Substitutions in a minibinder against Soj

The binder covers a patch of the sporulation initiation inhibitor protein Soj where helices and their adjoining loops present a mix of aliphatic, aromatic and charged side chains. All structures and binding outcomes here are computed predictions, and none comes from an assay.

Target sequence: MRIVAITNQKGGVGKTTTAINLSACLAARGIRTLLIDLDPQANATSGLGLAQEEGGSLYPALVLGTDPHTAIRSTRIPNLSIIRSHQELAGCEIELAQTGNHLSRLREVLEPLRQSNHFDYIILDCPPSLGVLMTSALAAADELLVPLQCEYFGLEGLGKIVGVVQQIRDCGANPNLLLEGIVMTMFDSRANLAQQVVSDVKNYFAEIIYNAVIPRTVRLGEAPSFGKAIIEYEPNGRGATAYRALAEEFLARRAGK

Starting binder: RKRVREALKSYRELVKILEKNGGKMTKEEIRLQYEALKDFDDDDDDDDDDDDDDELIRRIFRNAARLLAFALRSITRGGGGRFRFRFRI

Predicted complex (target, then binder):
Amino acid sequence: MRIVAITNQKGGVGKTTTAINLSACLAARGIRTLLIDLDPQANATSGLGLAQEEGGSLYPALVLGTDPHTAIRSTRIPNLSIIRSHQELAGCEIELAQTGNHLSRLREVLEPLRQSNHFDYIILDCPPSLGVLMTSALAAADELLVPLQCEYFGLEGLGKIVGVVQQIRDCGANPNLLLEGIVMTMFDSRANLAQQVVSDVKNYFAEIIYNAVIPRTVRLGEAPSFGKAIIEYEPNGRGATAYRALAEEFLARRAGK
Amino acid sequence: RKRVREALKSYRELVKILEKNGGKMTKEEIRLQYEALKDFDDDDDDDDDDDDDDELIRRIFRNAARLLAFALRSITRGGGGRFRFRFRI
């Protein structure tokens, strides 16, 4: 079982969309997948058609030491389970920051899930800021997957992620954490510059860049408002095709391990 | 011209981040990469051709990507990828 954190330093680059739709596409292939929504805005929770519930997030496990298995809920998608978020998770930023073990706390909370081995993958939808929850997620994860928007600016955000990963490894909180991959998102095939950006990124990041490229589509933006993953909302569209290709590539990279 | 300035600003920010966070790249290597790119900023033939600006922006991005790819090698699967110190990239 592997824990994969999905994070970025820039909003609107497809973090939550990728967390939802990669998880849904893995599950559709029979992979036992747990999505954990760690963003207090709860966009992954609502994007799968689930309501926030006080006490239904990881907050009780993180703060009160409850069993995280009790927070697991089914989704409409077979093999996809979720731990929902709730705005109460914003309180974790404050409460965990005031303790001496904030970097290890999420890892400790997730350990029963590793030991029970009910899932092949746990996908963490991290909050978008470099706060306690995000750094705790990086300390708990085995791998990091980074969505990157198709634009010629903004590589400094990826640089910040590199720096944080190196710090977490160097301080011993997670010496084995790897940046596993980069997925290009928001691709507009009509823009010649976007095609050049994708080509350049593939040339310089060849070992970690995913060949699957996520398009900018109206349907990907709409699907969360209807509480559906893209394979539910528009199963034969470009968005669904792209996320299925991402899931296939994700699994292929791990088959040779 | 404004877009070029934005691209250079983004590149400078990346350099600051990598120097501060101490990736595997040494401070001197980062400085040399920045100095190489700075020669493009000393543009004496202000012709205002949008195609020239686009090409300059692409070159700035490629140098940023090269620098970042170099820093990434320590935290990716396989470690010392083929770009580690073969600076023809």

The 89-residue binder meets the target through its first helix, its third helix and the loop that follows. Each mutant is built on the working design, the best so far, and compared with it. Substituted residues always belong to the binder, and the partners they touch belong to Soj.

The first mutant changes serine 10 to phenylalanine and arginine 77 to methionine. Ser10 hydrogen-bonds to Glu156, and Arg77 forms a salt bridge with Glu180. Predicted binding after these substitutions is far weaker. No reliable pose emerges; both changes remove polar partners of target glutamates, but their effects cannot be separated.

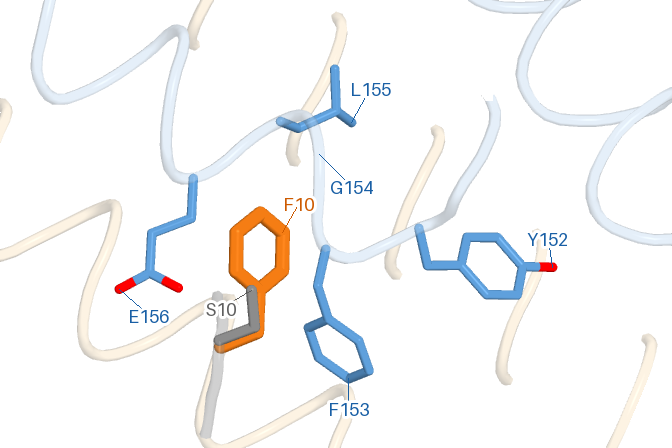
Serine 10 to phenylalanine near Soj Phe153 and Glu156, with the old side chain gray, the new one orange and target residues blue. These views use one predicted model apiece and draw its polar contacts as dashes; some don't hold up in repeat predictions, and the text doesn't count them.

Next comes phenylalanine 61 to methionine, in the third helix, where the ring rests against Tyr152, Leu155, Asp200 and Val201. The binder bearing it is predicted to stick less well than the working design. Methionine keeps only Tyr152 and Leu155, suggesting that a broad ring is needed to span this site.

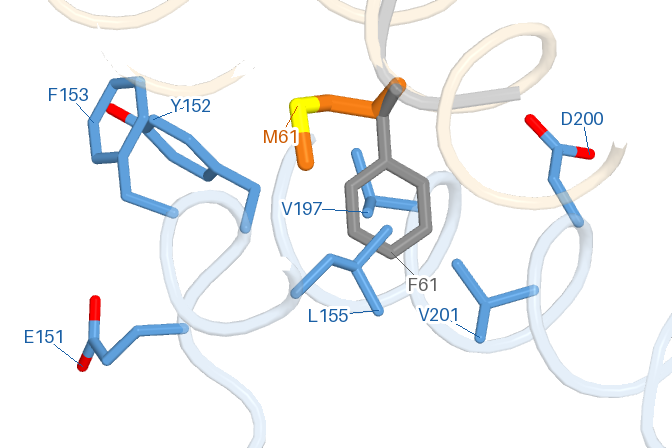
Phenylalanine 61 to methionine among Soj Tyr152, Leu155, Asp200 and Val201.

Another mutant combines glutamate 13 to lysine, leucine 68 to alanine and isoleucine 75 to threonine. Glu13 lies against Glu156, Leu68 against Leu155, Leu158 and Phe205, and Ile75 against Val162, Val165, Arg169 and Leu179. The trio leaves a much weaker binder in the prediction. Its placement is uncertain, but stripping hydrophobic bulk from two sites is a plausible cause.

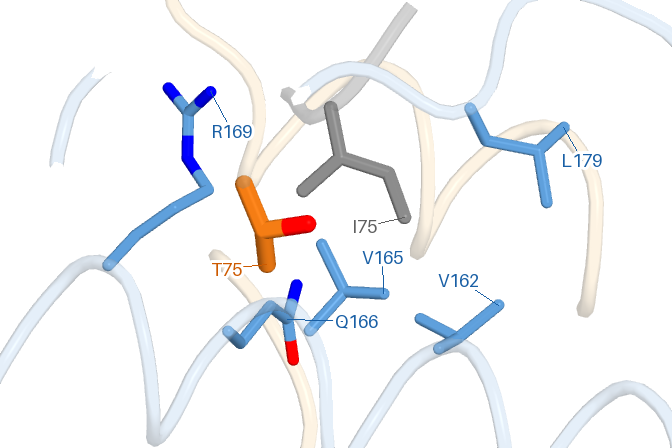
Isoleucine 75 to threonine, overlaid on the earlier pose, near Soj Val162, Val165 and Leu179.

Leucine 68 to alanine returns alongside lysine 2 to glutamate, alanine 7 to leucine and glutamate 13 to asparagine. Lys2 has no steady partner, while Ala7 touches Phe153. Grafting these onto the working design loosens its predicted grip. Again the pose is unresolved. Suspicion falls on the shared loss of Leu68, though neither mutant isolates it.

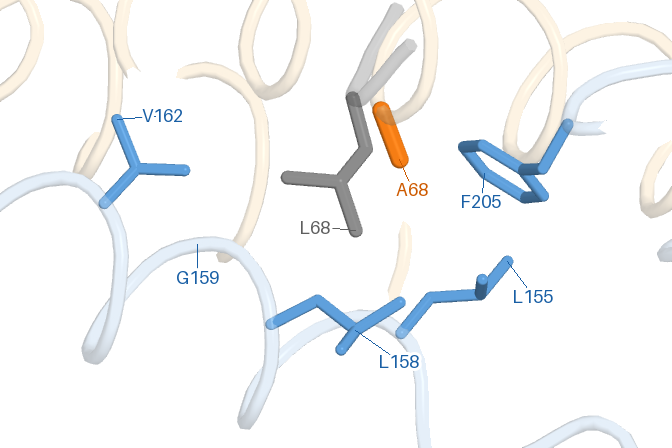
Leucine 68 to alanine beside Soj Leu155, Leu158 and Phe205.

Asparagine 21 to tyrosine is paired with alanine 65 to leucine. Asn21 touches Gly163 and hydrogen-bonds to Gln167; Ala65 meets Tyr204 and Phe205. Computed binding after the pair is stronger. Tyr21 leans on Gln167, and Leu65 adds Leu155, Asp200 and Val201 to alanine's partners, probably filling spare room. Both enter the working design.

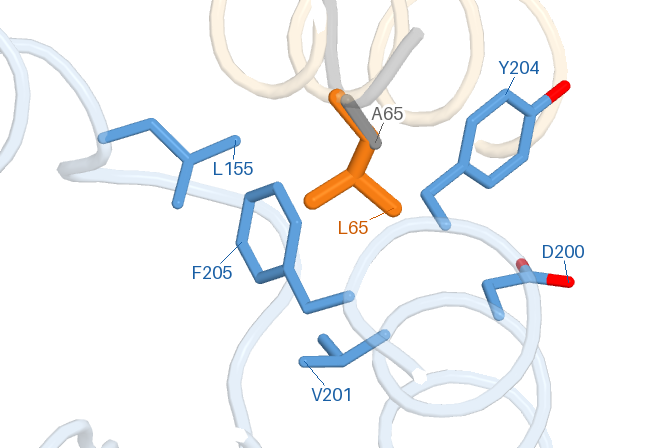
Alanine 65 to leucine among Soj Leu155, Val201, Tyr204 and Phe205.

Alanine 7 to leucine and glutamate 13 to asparagine now join leucine 72 to methionine. The old residues touch Phe153, Glu156, and Val162 and Phe205, respectively. This mutant is expected to stick better than the working design. Leu7 also reaches Tyr152, Asn13 replaces a like-charge pairing with a hydrogen bond to Glu156, and Met72 extends to Leu179 and Ile208. Any of these could help, and all are kept.

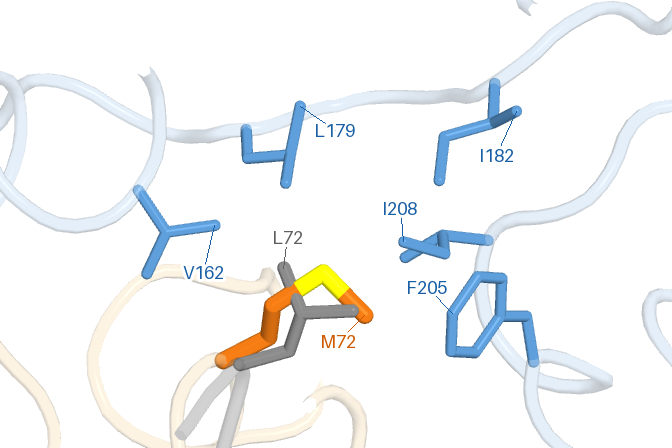
Leucine 72 to methionine near Soj Val162, Leu179, Phe205 and Ile208.

The next mutant carries leucine 18 to phenylalanine, arginine 58 to tyrosine and serine 74 to aspartate. Leu18 grazes Gly159 and Val162, Arg58 rests on Gln196, and Ser74 hydrogen-bonds to Gln166 and, through a backbone bond, to Arg169. The changes leave a far weaker predicted binder. Phe18 sits closer to its neighbors and Tyr58 hydrogen-bonds to Asp200, but Asp74 loses Gln166. That loss, or removing positive charge near Asp200, may outweigh the gains.

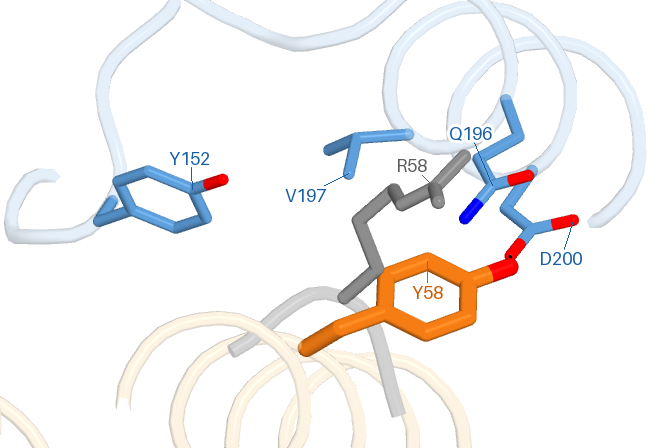
Arginine 58 to tyrosine near Soj Gln196 and Asp200.

Phenylalanine 61 to leucine comes with methionine 72 to tryptophan. Phe61 by now also covers Val197, and Met72 sits among Val162, Leu179, Phe205 and Ile208. Adding both to the working design greatly loosens its modelled grip. The binder shifts, with Leu61 touching only Phe153 and Val197 while Trp72 adds Ile182. Losing the ring probably hurts again, and tryptophan may be too bulky.

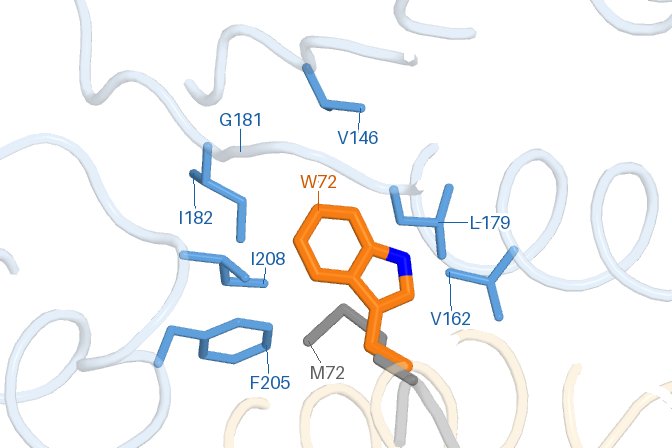
Methionine 72 to tryptophan among Soj Val162, Leu179, Ile182 and Phe205.

Isoleucine 75 to glutamate is tested alone. Besides its side-chain packing, this loop residue makes a backbone-to-backbone hydrogen bond with Leu179. Binding after the substitution is predicted to be weaker. The pose moves, Glu75 finds no lasting partner, and its loop neighbors lose contacts too. This largely hydrophobic site seems to reject a carboxylate, even with Arg169 nearby.

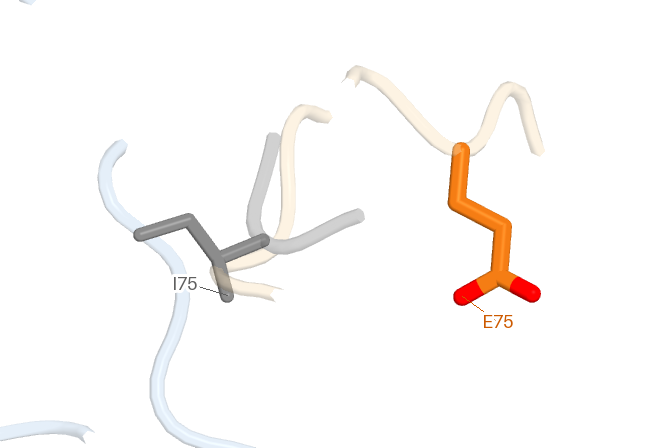
Isoleucine 75 to glutamate, with the old binder overlaid on the new pose and no Soj residue close enough to draw.

Arginine 62 to leucine accompanies leucine 65 to tyrosine. Arg62 forms a salt bridge with Asp200 and lies against Tyr204, while Leu65 occupies the space between Leu155, Val201 and Phe205. The binder bearing both sticks far worse in the model. With no dependable pose, the missing salt bridge and crowding by tyrosine are both possible explanations.

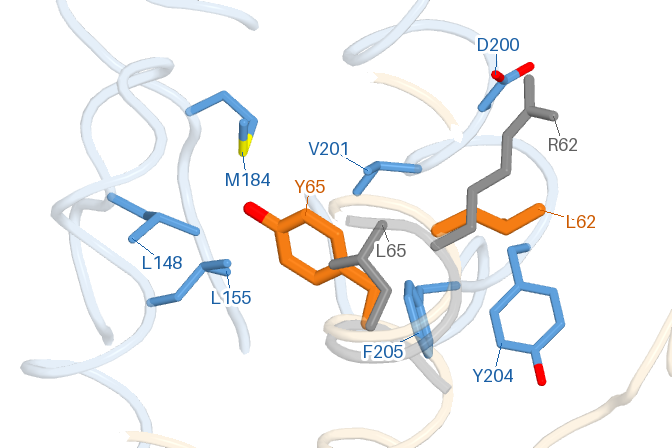
Leucine 65 to tyrosine and arginine 62 to leucine near Soj Leu155, Asp200, Tyr204 and Phe205.

Isoleucine 57 to methionine alters a third-helix residue that touches Tyr152. It leaves a stronger predicted binder and is retained. Methionine has the same partner, so the contacts do not explain the gain.

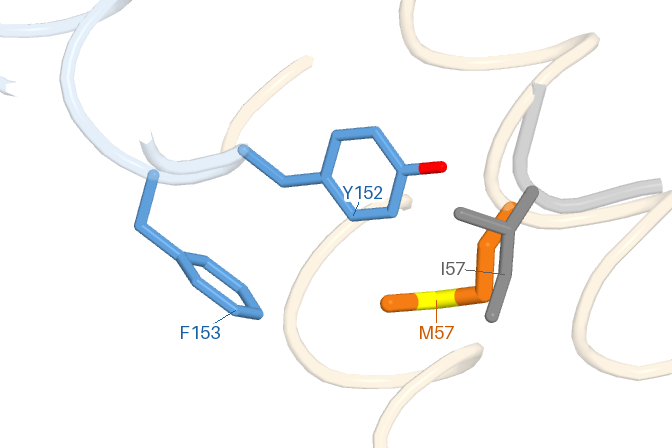
Isoleucine 57 to methionine beside Soj Tyr152 and Phe153.

Leucine 32 to glutamine, alanine 64 to methionine, arginine 77 to proline and arginine 84 to lysine arrive together. Leu32 and Arg84 lack steady partners, and Ala64 just brushes Leu155. Arg77 now pairs with Glu143 and touches Leu178, but lies near the like-charged Soj Arg2. Grafting the set onto the working design improves its computed grip. Met64 settles against Leu155 and Pro77 against Glu180, while Gln32 and Lys84 stay clear. Fuller packing or a stiffer loop may be responsible, and the whole set is carried forward.

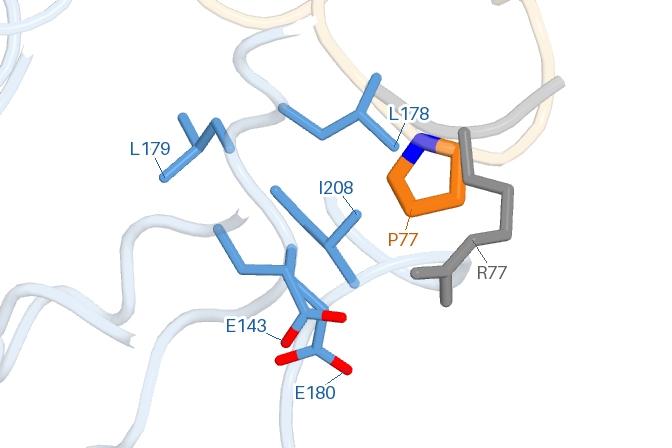
Arginine 77 to proline near Soj Glu143, Leu178 and Glu180.

Another mutant combines asparagine 13 to serine, methionine 57 to valine, arginine 66 to glutamate and alanine 71 to glycine. Asn13 hydrogen-bonds to Glu156, Arg66 to Tyr204, and Ala71's backbone to Gln166, while Met57 now touches both Tyr152 and Phe153. Predicted binding after these changes is weaker. Ser13 and Gly71 preserve their bonds, but Val57 loses Phe153 and Glu66 loses its hydrogen bond. These losses may contribute, as may glycine's tendency to destabilize helices.

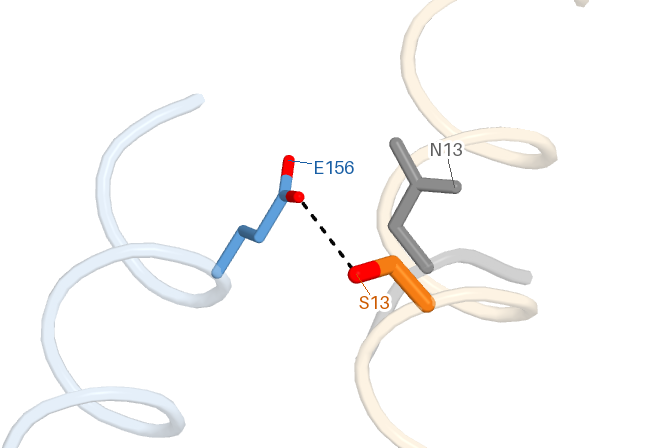
Asparagine 13 to serine beside Soj Glu156.

Leucine 18 to phenylalanine is then tried alone, where leucine only skims Gly159 and Val162. This mutant is predicted to stick about as well as the working design and is not adopted. The ring meets both residues to no evident benefit, which suggests that the earlier loss came from position 58 or 74, although the background has since changed.

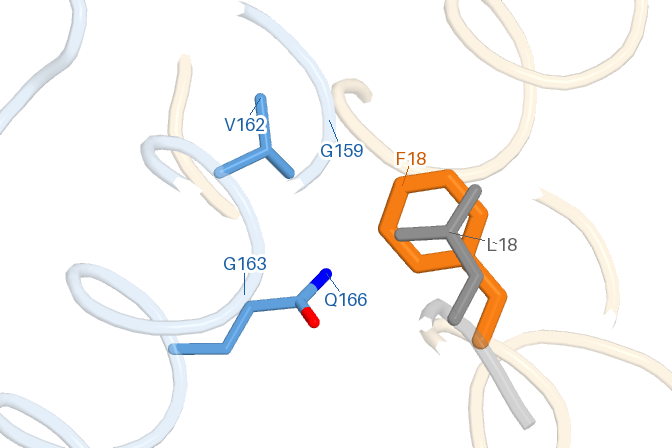
Leucine 18 to phenylalanine near Soj Gly159 and Val162.

The best design overall is predicted to bind far better than the start, with a confidently modelled interface. It carries Leu7, Asn13, Tyr21, Gln32, Met57, Met64, Leu65, Met72, Pro77 and Lys84.

Final binder: RKRVRELLKSYRNLVKILEKYGGKMTKEEIRQQYEALKDFDDDDDDDDDDDDDDELMRRIFRNMLRLLAFAMRSITPGGGGRFKFRFRI

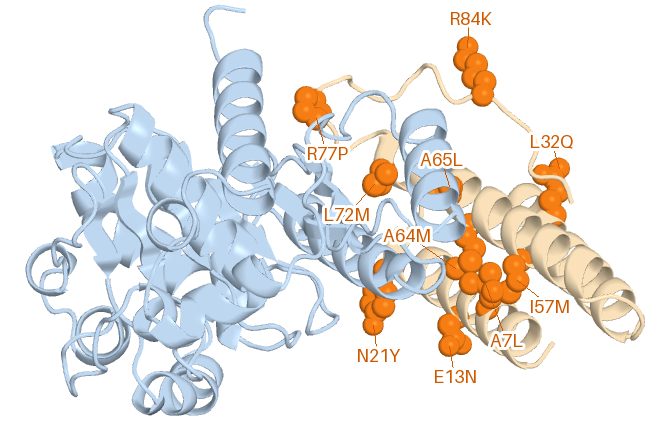
The final complex, with Soj pale blue, the binder pale orange and side chains that differ from the start as orange spheres.

The predictions favor a hydrophobic third-helix face over Soj's Tyr152, Leu155, Val162, Val201 and Phe205, anchored by Ile75 in the following loop. Single substitutions support methionine at binder position 57, an aromatic ring at 61 and a nonpolar side chain at 75. Combined mutants point, less firmly, to leucine at 7, 65 and 68 and methionine at 64 and 72. Around this core, the favored designs offer neutral hydrogen-bond donors at 10 and 13 to Soj Glu156, and arginines at 58 and 62 to Soj Asp200. The predictions argue against shrinking position 61 or putting an acid at 75 and, more tentatively, against trimming 68 or forcing large aromatics into 65 and 72.